Mutations in an antibody Fv directed at a DUF1398 domain-containing protein

This site on a DUF1398 domain-containing protein poses a problem of mixed chemistry. Its helices and loops present a patch of alanine and glycine, which offers little side-chain surface to grip, alongside arginines and glutamates, which are costly to bury without a partner. All structures and effects described here come from computational prediction, and none has been confirmed by experiment.

Target sequence: MNPSVLNDCLARALAGAMTFPETIERMIADGVERYDADLALLQMRHYGPDGGAHTEEIPLPRAPAVAAEFSAEGVKGAIASIQRREIGYPEFLRRIMAAGAAAYSVYLNGRKAIYFGRCGDFHVEPFPPPADLRGGNP

Starting Fv: VH: QVQLQESGPGLVKPSQTLSLTCSFSGFSLTTEGVGVGWIRQPSGKGLEWLAYIFANDFKLYNPSLKSRLTISKDTSKNQVSLKITSVTAADTAVYFCARGRFSRTSYWGQGTLVTVSS VL: DIQMTQSTSSLSASVGDRVTITCRASQRISELLAWYQQKPGKAVKLLIYYASKLQSGVPSRFSGSGSGTDYTLTISSLQQEDFATYFCQQNYGGTYTFGQGTKLEIK

Here is the predicted structure of the unmutated complex.
Amino acid sequence: MNPSVLNDCLARALAGAMTFPETIERMIADGVERYDADLALLQMRHYGPDGGAHTEEIPLPRAPAVAAEFSAEGVKGAIASIQRREIGYPEFLRRIMAAGAAAYSVYLNGRKAIYFGRCGDFHVEPFPPPADLRGGNP
Amino acid sequence: QVQLQESGPGLVKPSQTLSLTCSFSGFSLTTEGVGVGWIRQPSGKGLEWLAYIFANDFKLYNPSLKSRLTISKDTSKNQVSLKITSVTAADTAVYFCARGRFSRTSYWGQGTLVTVSS
Amino acid sequence: DIQMTQSTSSLSASVGDRVTITCRASQRISELLAWYQQKPGKAVKLLIYYASKLQSGVPSRFSGSGSGTDYTLTISSLQQEDFATYFCQQNYGGTYTFGQGTKLEIK
Repeated sequence: MNPSVLNDCLARALAGAMTFPETIERMIADGVERYDADLALLQMRHYGPDGGAHTEEIPLPRAPAVAAEFSAEGVKGAIASIQRREIGYPEFLRRIMAAGAAAYSVYLNGRKAIYFGRCGDFHVEPFPPPADLRGGNP
Repeated sequence: QVQLQESGPGLVKPSQTLSLTCSFSGFSLTTEGVGVGWIRQPSGKGLEWLAYIFANDFKLYNPSLKSRLTISKDTSKNQVSLKITSVTAADTAVYFCARGRFSRTSYWGQGTLVTVSS
Repeated sequence: DIQMTQSTSSLSASVGDRVTITCRASQRISELLAWYQQKPGKAVKLLIYYASKLQSGVPSRFSGSGSGTDYTLTISSLQQEDFATYFCQQNYGGTYTFGQGTKLEIK
């Protein structure tokens, strides 16, 4: 895993310069098998199959508090909005935090993301089928 | 309603700095995911992207030209500027500014010709 | 660096013809490819994005296809106003490189 590649992926995602399918392809090519976002700390951690790890900060302006109650419907709504390119990644993060997501994990080989609430509630979101990889959460 | 208009010097001498301004209306460069960029076309040749700047001030440069390019914005004036240092005849082109969001560059200006001549 | 190649620089065709313009990427670009139309004296026009999605206001005779490294723009029944230069452009990998262009001329 090359930290410069991963940092560049996040910077482009935050700017709206890179889509989720493009981000996934670059991360796979860089040897990422999974990554986590901690939305309380605003940190992202990438993991490789050889035990390598990379942590970086998520610079998110106007970050809301993570709501106490988890709303899977709120998380699904934010996912749909970013997939339709109605919102960018910063607004996606604000919406899932307001919906009670404290963290999420993305599994590149398992082709799914899991969103976690503050009490262990969760929502599993499979990746779209390969022919339908359009915007979405990185 | 979205409109972009380029302005530039028309004629620049070799070795000088070329300065270009894009003035736009119908959108604000404060909307998440919006970017304004520069593309050029030498006479009889293809399109070459130069740089983009985004609402969050993230900047992208064409790697082959990066050392000579500076892009900046003034959001209060709805303007984006590009500077190209140490120009040569190879920099003679029509220069376009364009607006995109989420990887779609949907709105282009009409272009302005810049000639580099001794 | 991702290079975009349009191997045909010029095509001749007649009104009513079906025309196909090709574009090859130097590596896989996950269908993050756009097609543009340029006419003298007019603003450049986006036709297709994400390899196959038709931009609003573009006639349905235009279509795009392809995956991996090989992409095509098709005009199903050529009209007089379609004589122009066509460029592909990748927006994968953080750059925005264009193909060299294909000029479509009257036969």

Residues are numbered sequentially along each chain, not by an antibody scheme, and binder residues are marked VH or VL. Each mutant is made from and compared with the parent, meaning the best design up to that point.

In the starting model, VH F54, N56 and F58 of CDR-H2 gather around target A15, with VH F54 also reaching target A17 and VH F58 reaching target A11 and R12. VH F102 of CDR-H3 lies against target G16, R85, I87 and G88. Salt bridges join VH E32 to target R94 and VL R28 to target E25. In CDR-L3, VL Y92 rests on target E22 and E25, while the backbone of VL G93 and G94 hydrogen-bonds to target E22.

Mutant 1. The predicted affinity class for VH S103K is severely compromised. The parent's serine, in CDR-H3, only grazes target G16, A17 and T19, and with lysine the Fv cannot be placed reliably on the target. A long, charged side chain may be hard to accommodate in this parent's arrangement. The starting design remains the parent.

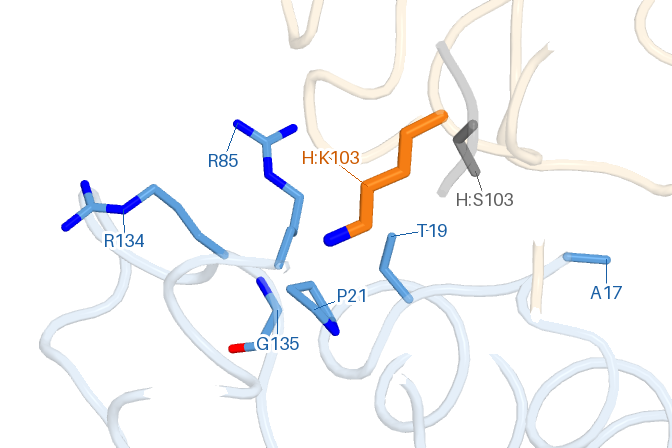
VH S103K laid onto the parent's pose near target A17, T19, P21 and R85, with the old side chain in gray, the new one in orange and target residues in blue. Dashes in these pictures mark polar contacts in a single prediction; the discussion ignores those that don't recur across predictions.

Mutant 2. In short, VH S103K + VL S30T is predicted to bind far worse. The CDR-H3 lysine is here accompanied by an extra methyl group in CDR-L1, where VL S30 lightly touches target E25. Again no dependable binding mode emerges. The lysine alone suffices for a large loss, so this pair shows only that the threonine does not rescue it.

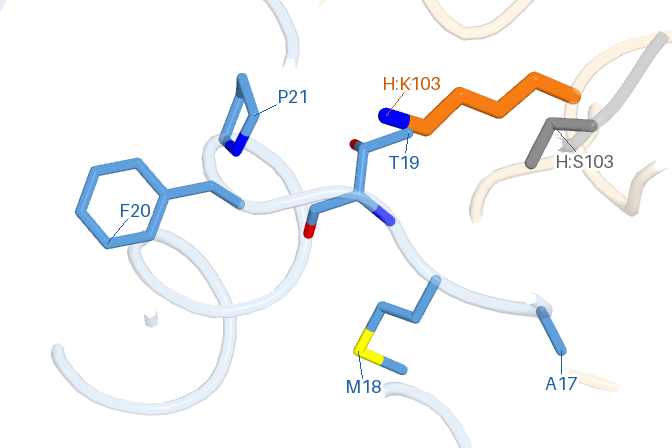
VH S103K in the double mutant, laid onto the parent's pose, with target A17, M18, T19, F20 and P21.

Mutant 3. Relative to the parent, VH N56F + VL Y92F makes the modelled interaction much weaker. The first mutation puts a bulky ring where a compact amide meets target A15. The second removes the hydroxyl from a ring lying against target E22 and E25. Either crowding or lost polarity could be responsible, but the mutant's placement is uncertain and the effects cannot be separated. Neither mutation is kept.

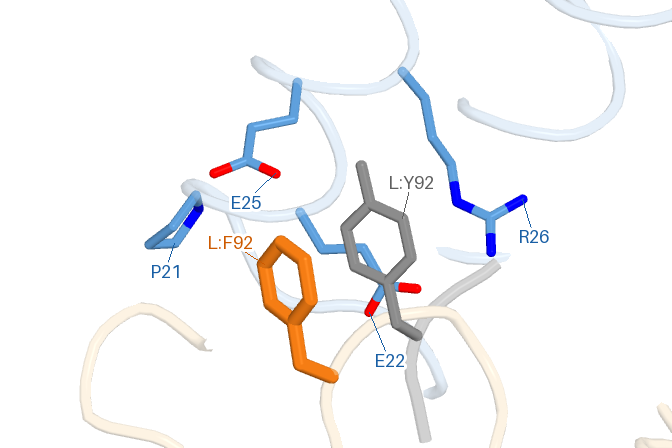
VL Y92F with target P21, E22, E25 and R26.

Mutant 4. Carrying VL S30T alone, the Fv is predicted to be greatly impaired in binding. The serine makes only glancing contact with target E25, yet the threonine mutant has no well-defined pose. Branching at the β-carbon can restrict a loop, but the contacts do not explain so large an effect. The parent is unchanged.

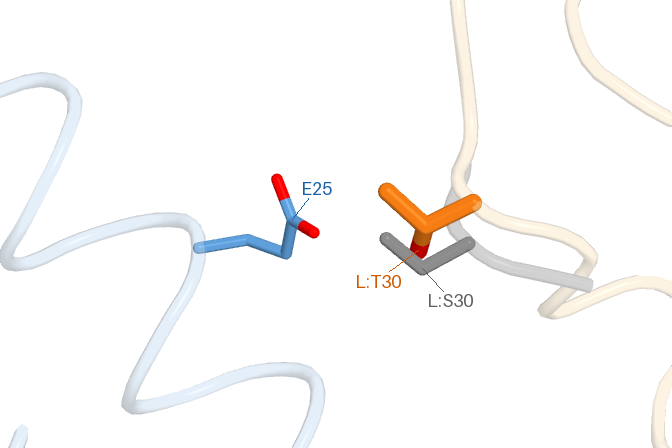
VL S30T laid onto the parent's pose, beside target E25.

Mutant 5. For VL Y49E, predicted affinity is improved. The framework tyrosine has no persistent target contact, whereas glutamate forms a salt bridge with target R85, a plausible source of the gain. The Fv also shifts. VH L60 now meets target R12, VH F102 makes a backbone-to-backbone hydrogen bond with target G16, and VH S103 hydrogen-bonds to target E22. In exchange, target E22 loses its packing with VL Y92 and its hydrogen bond to VL G93. This mutant becomes the parent.

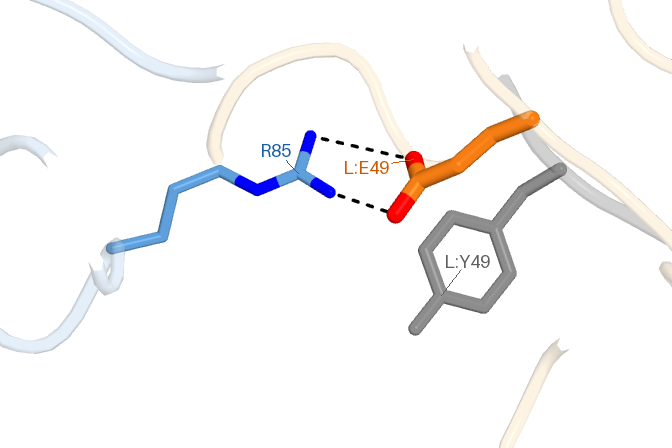
VL Y49E with target R85.

Mutant 6. The expectation for VH N56F + VL E49Y is much worse binding. Restoring the tyrosine removes the carboxylate that pairs with target R85, while phenylalanine again replaces the asparagine against target A15. No reliable complex results. Both mutants containing VH N56F fare badly, but neither isolates it. The parent keeps VH N56 and VL E49.

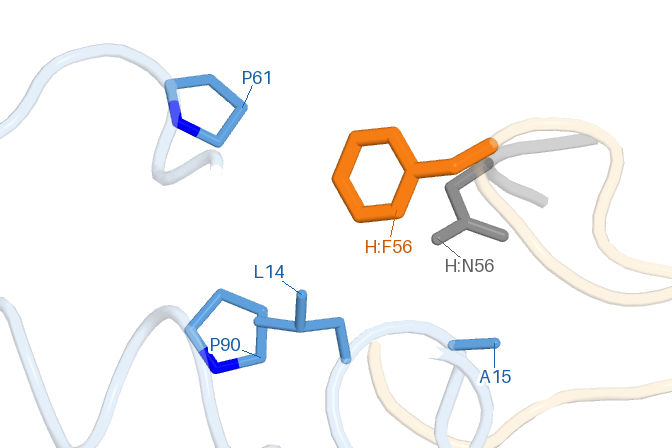
VH N56F laid onto the parent's pose, with target L14, A15, P61 and P90.

Mutant 7. Made in the parent carrying VL E49, VH S103K leaves the computed interaction far weaker. The serine's hydrogen bond to target E22 disappears, and the lysine finds no lasting partner. The Fv moves, losing the contact of VH L60 with target R12, that of VH R104 with target R85, and the backbone bond between VH F102 and target G16. Here the lysine appears to unsettle the interface without compensation, and it is not retained.

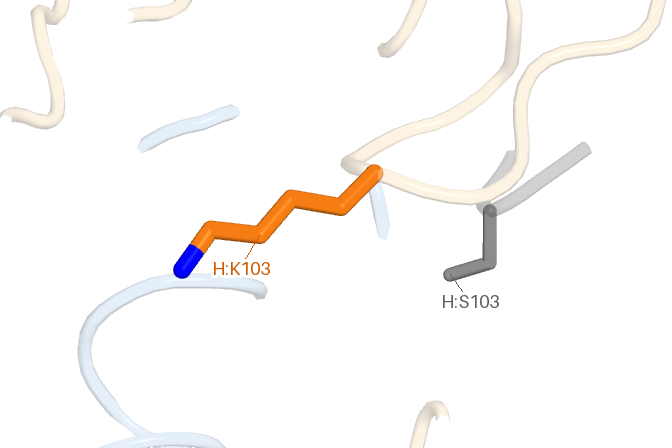
VH S103K with the parent laid onto the mutant's pose and no target residue near enough to be drawn.

Mutant 8. With VH G35Y, the Fv is improved in predicted binding. Neither glycine nor tyrosine at this CDR-H1 position contacts the target consistently, so the effect is presumably indirect, perhaps through the ring supporting neighbouring loops. VL Y92 regains its packing against target E22 and hydrogen-bonds to target E25, and the VL G93 backbone bonds to target R26. The contacts that VH L60, F102 and S103 acquire in mutant 5 are lost. VH G35Y is carried forward with VL Y49E.

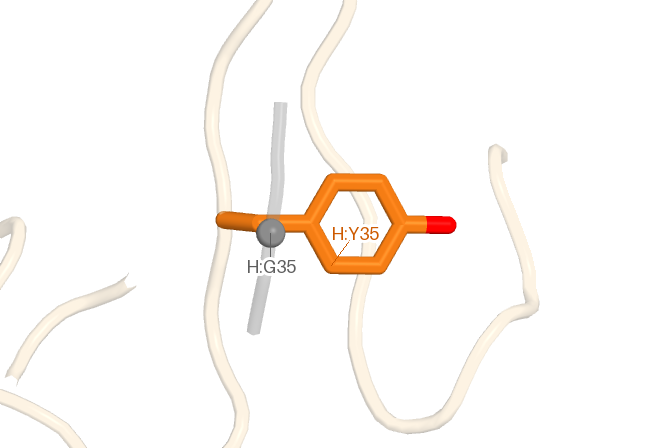
VH G35Y, with no target residue close enough to appear.

Mutant 9. In brief, VL S30T in this parent is expected to change binding little. The serine now hydrogen-bonds to target E25, and threonine merely brushes that residue, so the bond seems to contribute little on balance. The contrast with mutant 4 suggests that tolerance here depends on the rest of the interface. The serine stays.

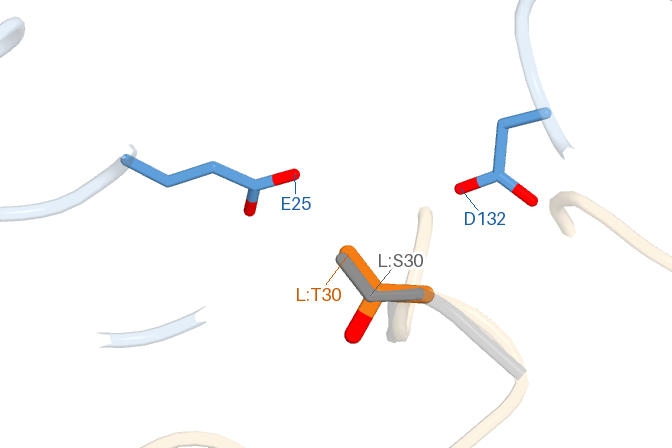
VL S30T with target E25 and D132.

Mutant 10. Compared with the parent, VL E31L makes the modelled interaction neither clearly stronger nor weaker. The CDR-L1 glutamate scarcely reaches target A131, whereas leucine settles against it. A nonpolar side chain suits alanine, but the surface buried is probably too small to matter. The mutation is not adopted.

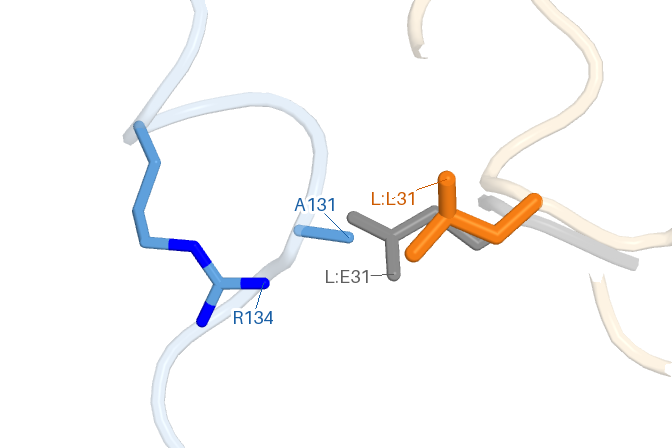
VL E31L with target A131 and R134.

Mutant 11. Bearing VH G33A, the Fv is essentially unchanged in predicted binding. Glycine and alanine at this CDR-H1 position both skim target A15 and G16. Elsewhere, VH F102 loses contact with target G16 and VL G93 loses its bond to target R26, which suggests that neither is critical. The parent is retained.

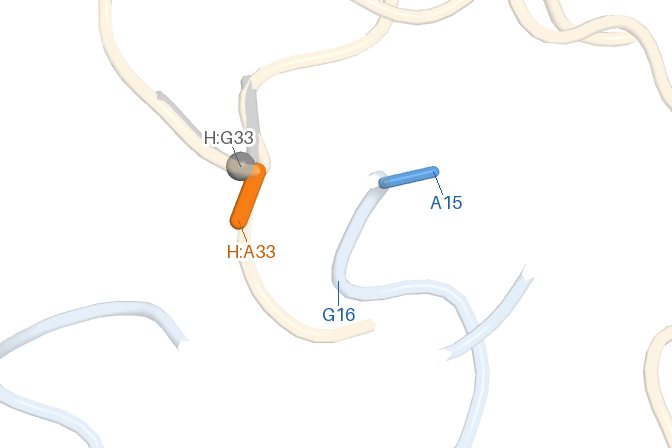
VH G33A with target A15 and G16.

Mutant 12. The predicted affinity class for VH F58H + VH S103A is about unaltered. Histidine keeps the phenylalanine's contacts with target A11 and A15 but not with target R12, so a smaller, more polar ring seems adequate on this helix. Neither serine nor alanine at VH 103 engages the target steadily, and the bond from VL G93 to target R26 again lapses. Neither mutation is carried forward.

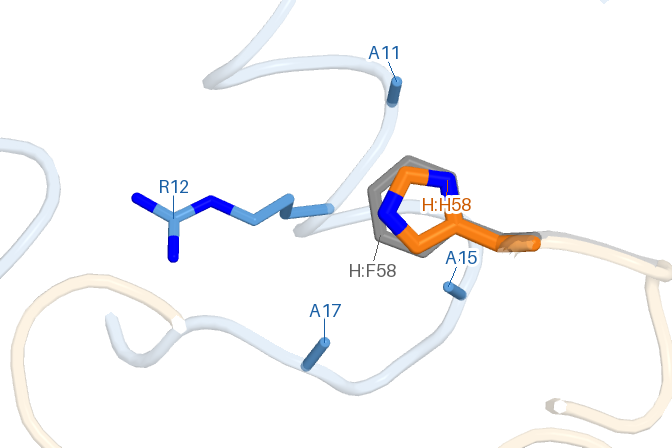
VH F58H with target A11, R12, A15 and A17.

Mutant 13. For VH G33S + VH S103K, the prediction is better binding. VH S33 adds target G88 to the faint contacts that glycine makes with target A15 and G16. VH K103, replacing an unengaged serine, lies along target T19 and R85 and forms a salt bridge with target E22. VH F58 gains target A17, VH F102 exchanges target G16 for E86, and a close approach of like charges between VH R104 and target R85 is relieved. VH E32 loses its hydrogen bond to the backbone of target E91. The salt bridge is an attractive explanation, but neither mutation is tested alone in this parent. Given mutants 1, 2 and 7, the lysine may need VH S33, VH Y35 or both to reach its partner. This mutant becomes the parent.

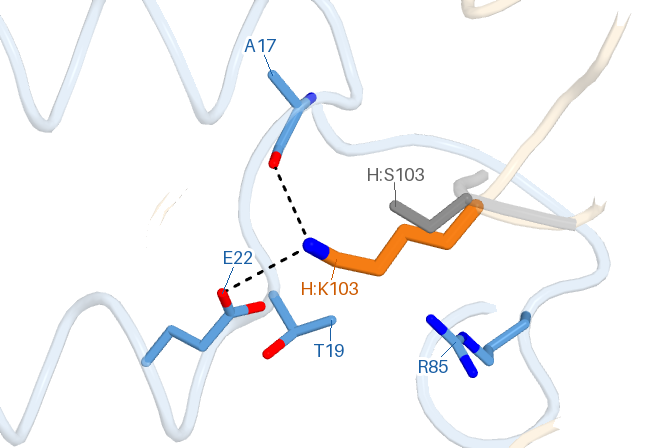
VH S103K with target A17, T19, E22 and R85.

Mutant 14. In short, VL L32S is predicted to bring little change. The CDR-L1 leucine rests against target E22, and serine hydrogen-bonds to it instead. The polar bond may roughly offset the lost packing. The parent keeps its leucine.

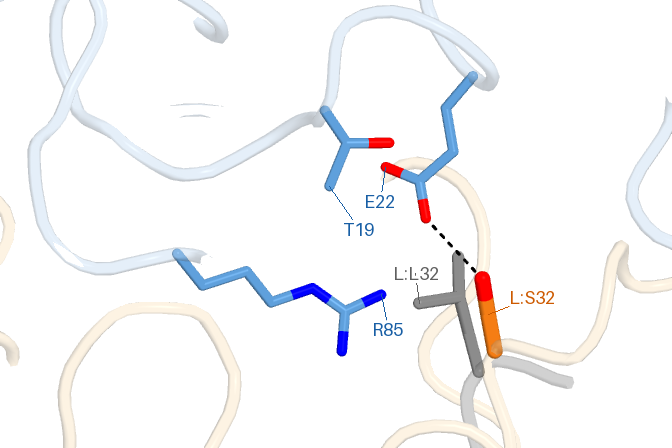
VL L32S with target T19, E22 and R85.

The best design overall is mutant 13, which carries VH G33S + VH G35Y + VH S103K + VL Y49E. It is predicted to bind far better than the starting Fv, and its interface is modelled with confidence.

Final Fv: VH: QVQLQESGPGLVKPSQTLSLTCSFSGFSLTTESVYVGWIRQPSGKGLEWLAYIFANDFKLYNPSLKSRLTISKDTSKNQVSLKITSVTAADTAVYFCARGRFKRTSYWGQGTLVTVSS VL: DIQMTQSTSSLSASVGDRVTITCRASQRISELLAWYQQKPGKAVKLLIEYASKLQSGVPSRFSGSGSGTDYTLTISSLQQEDFATYFCQQNYGGTYTFGQGTKLEIK

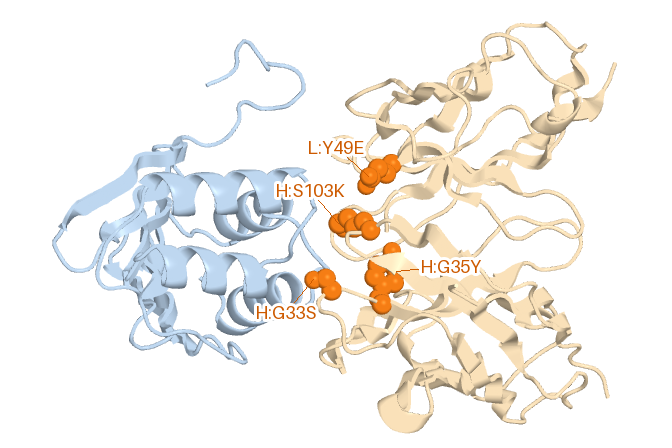
The whole final complex, with the target in pale blue, the Fv in pale orange and the side chains that differ from the start as orange spheres.

For this target, the predictions favor flat rings over the small residues and complementary groups at the charged ones. VH F54 and F58 cover the patch around target A15 and A17, with the compact VH N56 beside them, and VH F102 covers the target loop from R85 to G88. An acid at VH 32 pairs with target R62 and R94. Of these positions, VH 32, 54 and 102 are never varied, so their roles rest on contacts alone. Target E22 and E25 are met by VH K103, VL Y92, VL S30 and the VL G93 backbone, with either leucine or serine serving at VL 32.

The predictions also favor tyrosine at VH 35, apparently for indirect support, and glutamate at VL 49, although its salt bridge to target R85 is not among the main contacts of the final model. They favor lysine at VH 103 only in the company of VH S33 and Y35, and strongly disfavor it in the parents lacking both. They likewise argue against VH N56F combined with either VL Y92F or VL E49Y, and against VL S30T in the starting Fv. A side chain at this site is therefore best judged in the parent that will carry it.